The target is the MTTase N-terminal domain of tRNA-2-methylthio-N(6)-dimethylallyladenosine synthase from Malacoplasma penetrans.

Target sequence: KTYHIKTFGCQSNLRDTEVMMGMLELIGYEYNEDVNTSDLVLLNTCAVREHAESKVFADIGILDRIKKSNPNFIFGVCGCMAQEEAVVNRILKSNFNVDFIFGTHNVHRILNLLEQVIF

Starting nanobody, numbered sequentially along the chain: QVQLQESGGGLVQAGGSLRLSCAASGYNFRNLDMAWYRQAPGKEREFVAAITRYGRTDYADSVKGRFTISRDNAKNTVYLQMNSLKPEDTAVYYCAAELPVIVGPRDYWGQGTQVTVSS

The two are predicted to dock like this:
Amino acid sequence: KTYHIKTFGCQSNLRDTEVMMGMLELIGYEYNEDVNTSDLVLLNTCAVREHAESKVFADIGILDRIKKSNPNFIFGVCGCMAQEEAVVNRILKSNFNVDFIFGTHNVHRILNLLEQVIF
Amino acid sequence: QVQLQESGGGLVQAGGSLRLSCAASGYNFRNLDMAWYRQAPGKEREFVAAITRYGRTDYADSVKGRFTISRDNAKNTVYLQMNSLKPEDTAVYYCAAELPVIVGPRDYWGQGTQVTVSS
Repeated sequence: KTYHIKTFGCQSNLRDTEVMMGMLELIGYEYNEDVNTSDLVLLNTCAVREHAESKVFADIGILDRIKKSNPNFIFGVCGCMAQEEAVVNRILKSNFNVDFIFGTHNVHRILNLLEQVIF
Repeated sequence: QVQLQESGGGLVQAGGSLRLSCAASGYNFRNLDMAWYRQAPGKEREFVAAITRYGRTDYADSVKGRFTISRDNAKNTVYLQMNSLKPEDTAVYYCAAELPVIVGPRDYWGQGTQVTVSS
């Protein structure tokens, strides 16, 4: 199984990405640079600017298309934008098949969320 | 916000069948885990059945083999087929939806539909 994490923004997001990489690799996932051939993709978002939000939603659209053509593909949204109720509501009201959404304080729960999706 | 509307309840003789429906709106139904709970007068609400957004099902021991939960994503509806009904099944049945998020409101409830099983 392979994974990719696209990290937006600052140093705190980079550290969270390193933590999530460590956790995923502990359970046997291997990092893959190619989003299109990964089994799992995470968007580690930052809510610093409005243009960053637009880029994140564009990427969600791309991942949604991959998931609709491959039901075994898993993608999630995390980071600072996933803490914002308005952003989460926009994702949930949209026609995106997002597997999970979690905020910055819940990085440690990624394995539990993944288990719920798989099993 | 998720809005849930139950229907299909009523009075039925022991041994009979009913099919409950729960229509959901407000969010993308494909992202919702759905469940049925029930509450008899003077008792705590109890789990009956669940179906994840991936189609996996789970049942309370008291209803296994008699009740079947299903979903129709095109109609944004979850169903509970109740067969071999017993007086002990008499309760208000509630539809519930769970969001794929960790932060914020995760659980939404319908107003309930009465099921009465006469001897």

Every structure and outcome here is a computed prediction, not a laboratory measurement.

What happens when the binder takes Y27M and Y54T together? Y27, in CDR1, hydrogen-bonds to target N89 and rests against L92 and K93, while Y54, in CDR2, hydrogen-bonds to target D99 and leans on V117. The pair is predicted to diminish binding, and the starting design stays. No reliable pose emerges, and the loss cannot be assigned to either replacement.

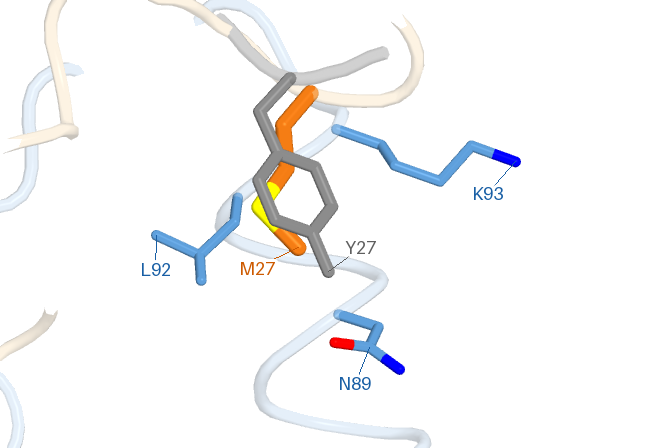
Y27M is shown near target N89, L92 and K93, with the old side chain gray, the new one orange and target residues blue. Only one of the repeated predictions is pictured each time, with dashes for its possible hydrogen bonds; a bond that most other predictions lack is treated as absent in the text.

How does the binder fare with N28R? Its N28 shares a backbone hydrogen bond with target L92 and also bonds to the backbone of S94 and F96. Arginine is predicted to diminish binding. Its placement is uncertain, but it is probably too long to reproduce asparagine's short-range bonds.

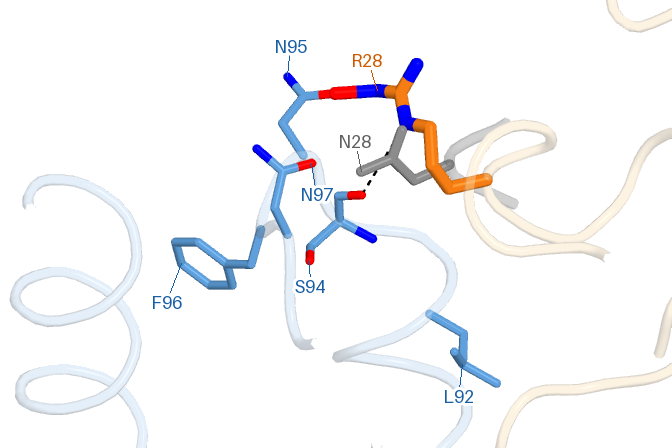
N28R is shown beside target L92, S94 and F96.

What about R56I with V101W? Binder R56, in CDR2, lies against target F119 and hydrogen-bonds to its backbone, and binder V101, in CDR3, touches target I101. Predicted binding diminishes. With no trustworthy pose, a lost hydrogen bond and crowding by tryptophan both remain possible causes.

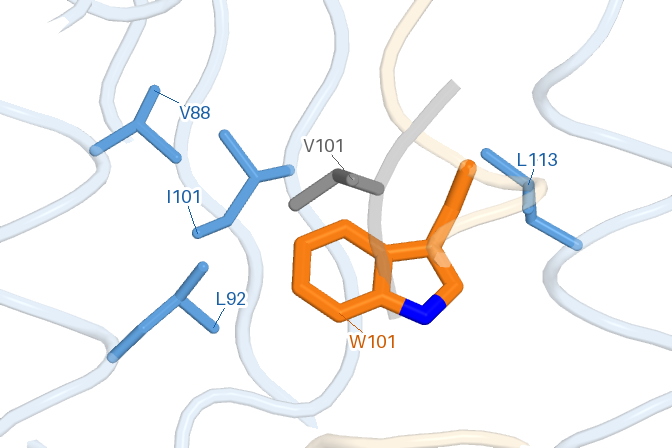
V101W is shown among target V88, L92, I101 and L113.

And if the same valine, the partner of target I101, shrinks through V101A? This step is predicted to diminish binding. The new contacts are unclear, though alanine's lone methyl group likely covers too little of this hydrophobic surface.

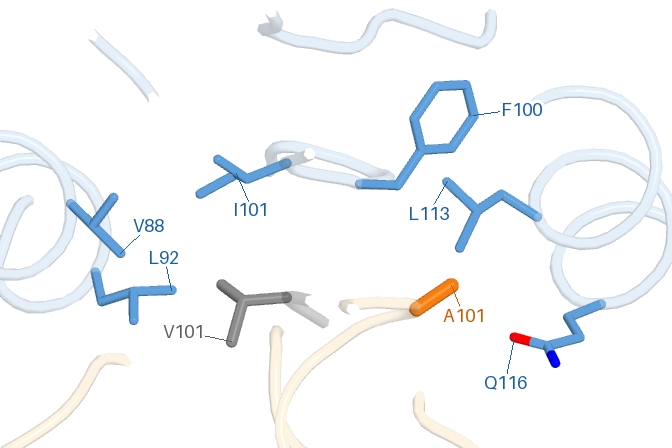
V101A, overlaid on the earlier pose, is shown near target L92, F100 and I101.

What do the conservative replacements Y27F and N28Q do? Binder Y27 meets target N89, L92 and K93, and binder N28 holds the backbone of target L92, S94 and F96. Together they diminish predicted binding, leaving the start as the best design so far. The complex cannot be placed with confidence, and either the missing hydroxyl or the longer amide could be responsible.

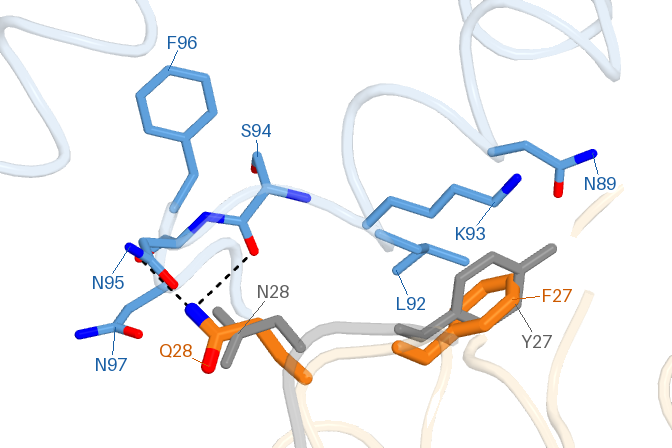
Y27F and N28Q are shown with target N89, L92, K93, S94 and F96.

What follows from N31L with L99I? Binder N31, in CDR1, hydrogen-bonds to the backbone of target F96, while binder L99, in CDR3, only grazes target L92. This step is predicted to boost binding, and both replacements are carried forward. L31 nestles against target L92 and N97, I99 still makes only glancing contact, and binder V101 gains target V88. Burying a nonpolar side chain may be worth more than the lost hydrogen bond, although neither replacement is tested alone.

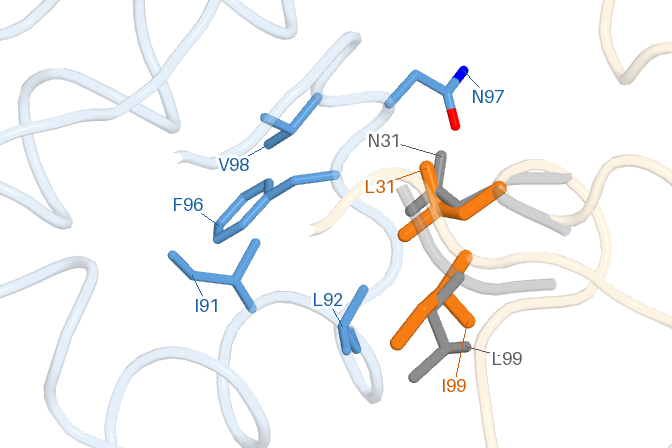
N31L and L99I are shown near target L92, F96 and N97.

How does this design respond to Y54D, which replaces the tyrosine touching target D99 and V117? Binding is predicted to diminish sharply. There is no dependable pose, but aspartate gives up the ring and would bring a negative charge near target D99, both plausible costs.

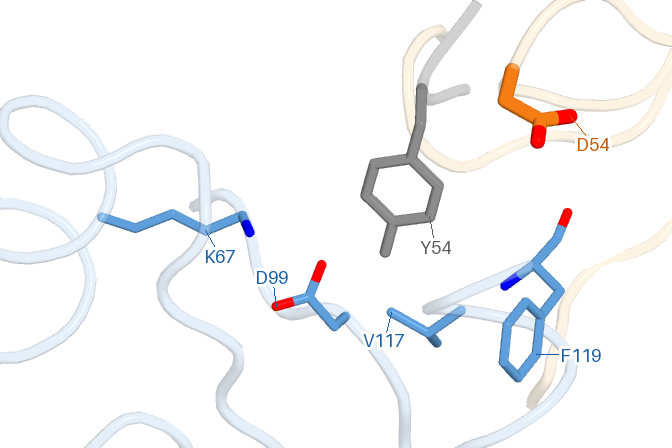
Y54D is shown with target K67, D99, V117 and F119.

What comes of pairing G26S with L31F? Binder G26 just brushes target K93, and binder L31 sits against target L92 and N97. The prediction is greatly diminished binding. The geometry is unresolved, so we can only suspect that the ring is too bulky or that the loop needs glycine's flexibility.

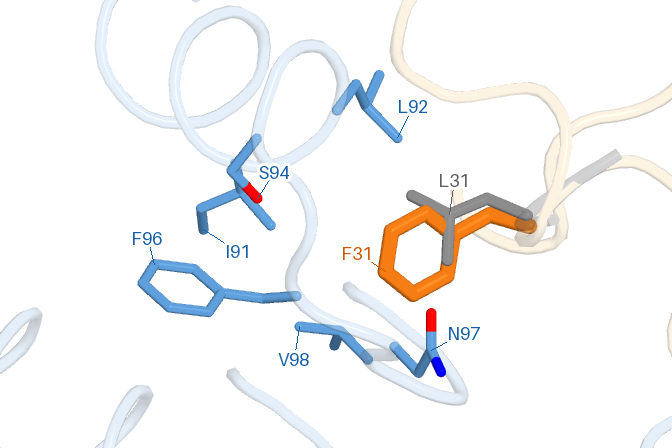
L31F, overlaid on the earlier pose, is shown near target L92, N97 and V98.

What if Y54V puts a small hydrophobic residue where tyrosine meets target D99 and V117? Valine is predicted to diminish binding steeply, and no convincing pose is found. Since neutral valine and charged aspartate both do badly, the shared problem is probably the loss of tyrosine's reach and hydroxyl.

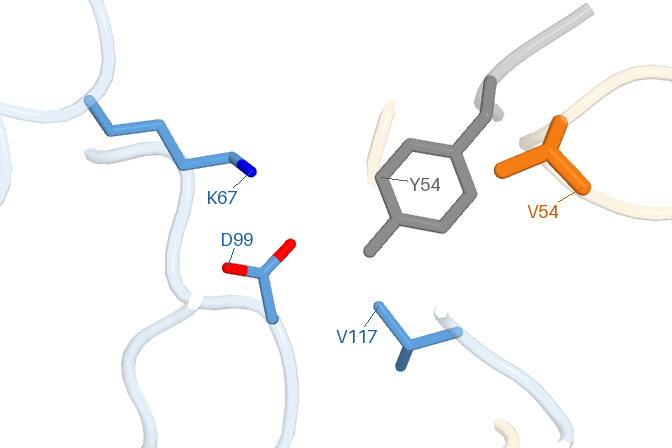
Y54V is shown beside target K67, D99 and V117.

What does Y27W do, enlarging the binder ring that contacts target N89, L92 and K93? Diminished binding is the predicted result. Tryptophan's contacts cannot be read reliably, but its double ring may be too large for this spot.

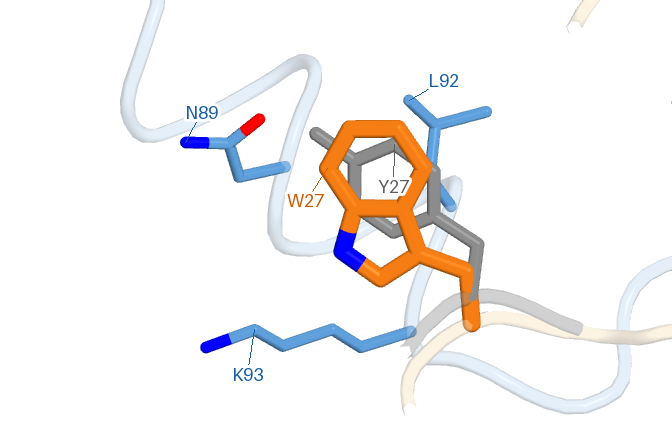
Y27W is shown with target N89, L92 and K93.

And Y27L, which sets an aliphatic side chain in place of the tyrosine at target N89, L92 and K93? Leucine is predicted to boost binding and joins the best design so far. It keeps the packing against L92 and K93 without the bond to N89, and the pose shifts. Binder L31 gains target V98, and binder V101 trades target V88 for D99 and F100. Binder P100 loses its contact with target L92 and its backbone bond to I101. A compact hydrophobic residue seems to suffice here, perhaps letting the neighboring loops settle more favorably.

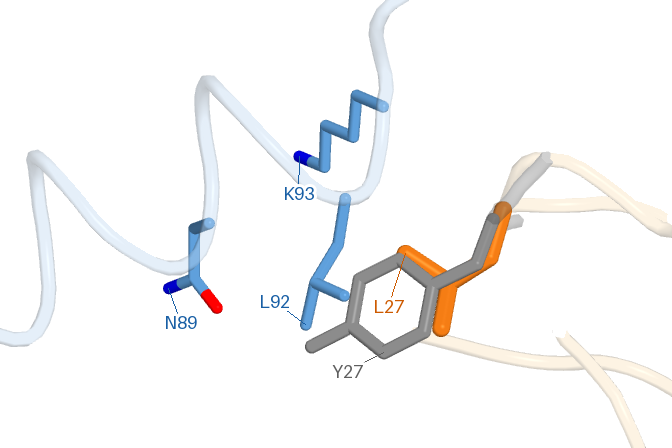
Y27L is shown with target N89, L92 and K93.

Where does R53F lead? In the current pose, binder R53 in CDR2 hydrogen-bonds to the backbone of target V98 and D99 and lies along D99. Predicted binding diminishes greatly. No pose is secure, but phenylalanine cannot donate those hydrogen bonds, and removing a positive charge beside an aspartate probably hurts too.

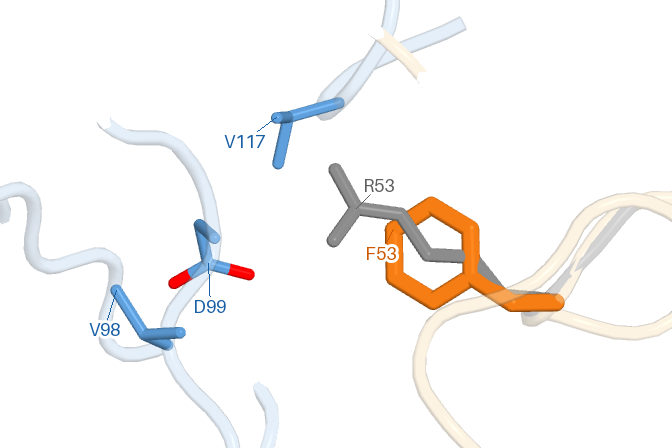
R53F, overlaid on the earlier pose, is shown near target V98, D99 and V117.

How do Y54I and I102V play out together? Binder Y54 still engages target D99 and V117, and binder I102 now touches target L92 and I101. The combination is predicted to diminish binding. I54 loses the hydrogen bond and scarcely reaches V117, while V102 keeps its predecessor's partners and adds target V88. Elsewhere, binder R106 forms a salt bridge with target E85, but binder V101 lets go of target L92 and I101. The missing tyrosine is a likely cause, given the other results at position 54, though this step does not isolate it.

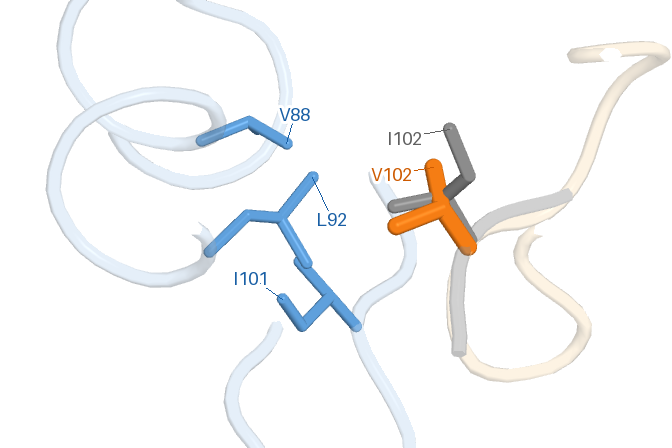
I102V is shown among target V88, L92 and I101.

What should we expect from E98S, at a CDR3 glutamate with no lasting hold on the target? Serine is predicted to boost binding, so it is kept. It makes no steady contact either, and the contacts do not explain the gain. An effect on loop shape or overall charge is possible.

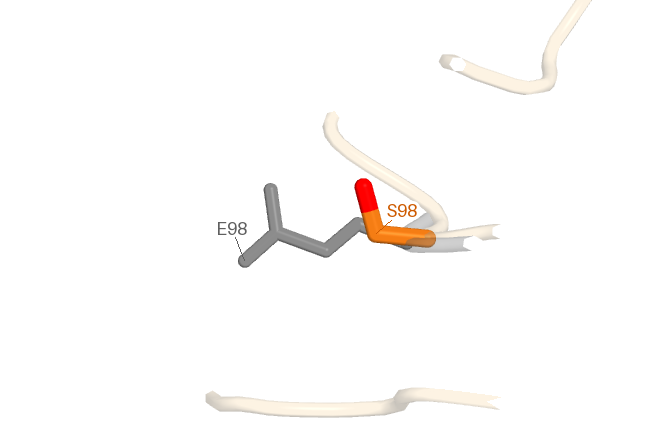
E98S is shown with no target residue close enough to draw.

What does L31F do by itself, now that the binder's leucine touches target L92, N97 and V98? It is predicted to diminish binding severely. The ring contacts target I91 and L92 instead. Binder N28 gains a hydrogen bond to target N95 but loses the one to F96, binder L27 leaves target K93, and binder R53 loses its bond to target V98. The larger side chain appears to displace its neighbors, which also fits the result with G26S.

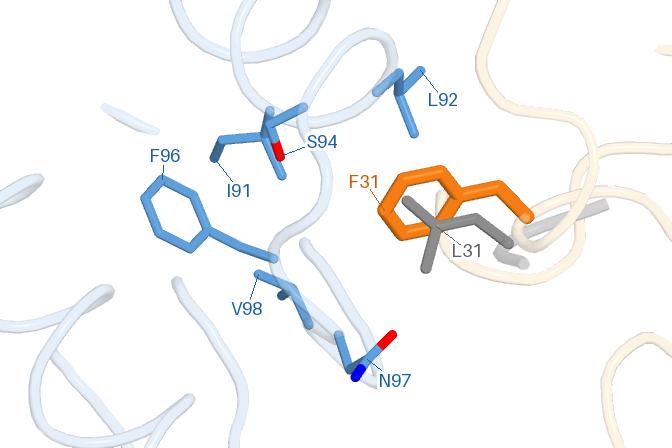
L31F is shown near target I91, L92, N97 and V98.

What is the effect of N28L with R30H? Binder N28 bonds to the backbone of target L92, S94 and F96 and rests on S94, whereas binder R30 hardly reaches target N97. Binding is predicted to diminish by a wide margin, and the pose is uncertain. Leucine's inability to form side-chain hydrogen bonds is a plausible cause, though histidine may contribute.

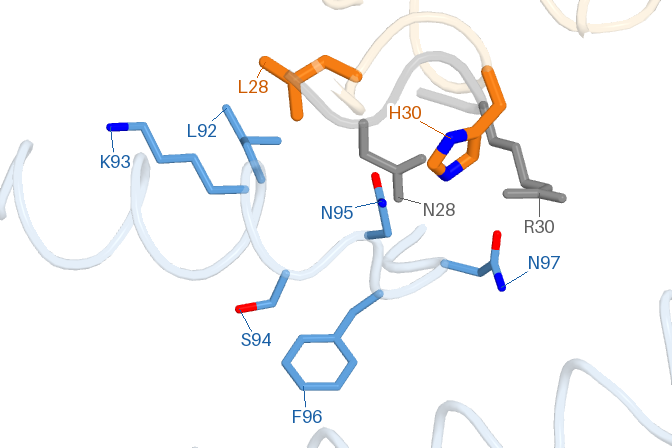
N28L and R30H are shown with target L92, S94, F96 and N97.

The best design overall carries Y27L, N31L, E98S and L99I. Together they are predicted to boost binding greatly over the start, with moderate confidence in the modelled interface.

Final sequence: QVQLQESGGGLVQAGGSLRLSCAASGLNFRLLDMAWYRQAPGKEREFVAAITRYGRTDYADSVKGRFTISRDNAKNTVYLQMNSLKPEDTAVYYCAASIPVIVGPRDYWGQGTQVTVSS

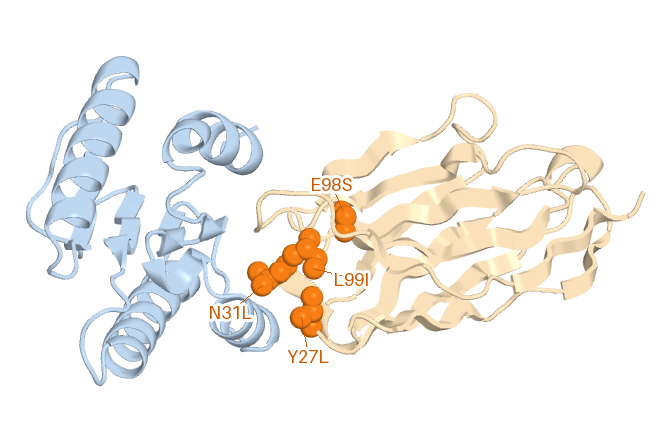
The final complex is shown with the target pale blue, the binder pale orange and the side chains that differ from the start as orange spheres.

So what does this target want from a binder? The predictions favor medium-sized aliphatic side chains around target L92, supplied by binder L27, L31, I99, V101 and I102. Binder V101 also pairs backbones with target I101, and binder V103, never varied, covers target N106, R109 and L113.

Beside this packing, the predictions favor specific polar groups: the short amide of binder N28 for the backbone of target S94 and F96, arginine at 53 for the backbone of target V98 and D99, and tyrosine at 54 to span target D99 and V117. Binder R56 holds the backbone of target Q116 and F119, though it is never changed alone. At binder position 98, serine is preferred to glutamate for reasons the contacts leave open.

The predictions argue against tryptophan at binder position 27, phenylalanine at 31 or 53, alanine at 101, shorter side chains at 54, and giving up the asparagine at 28.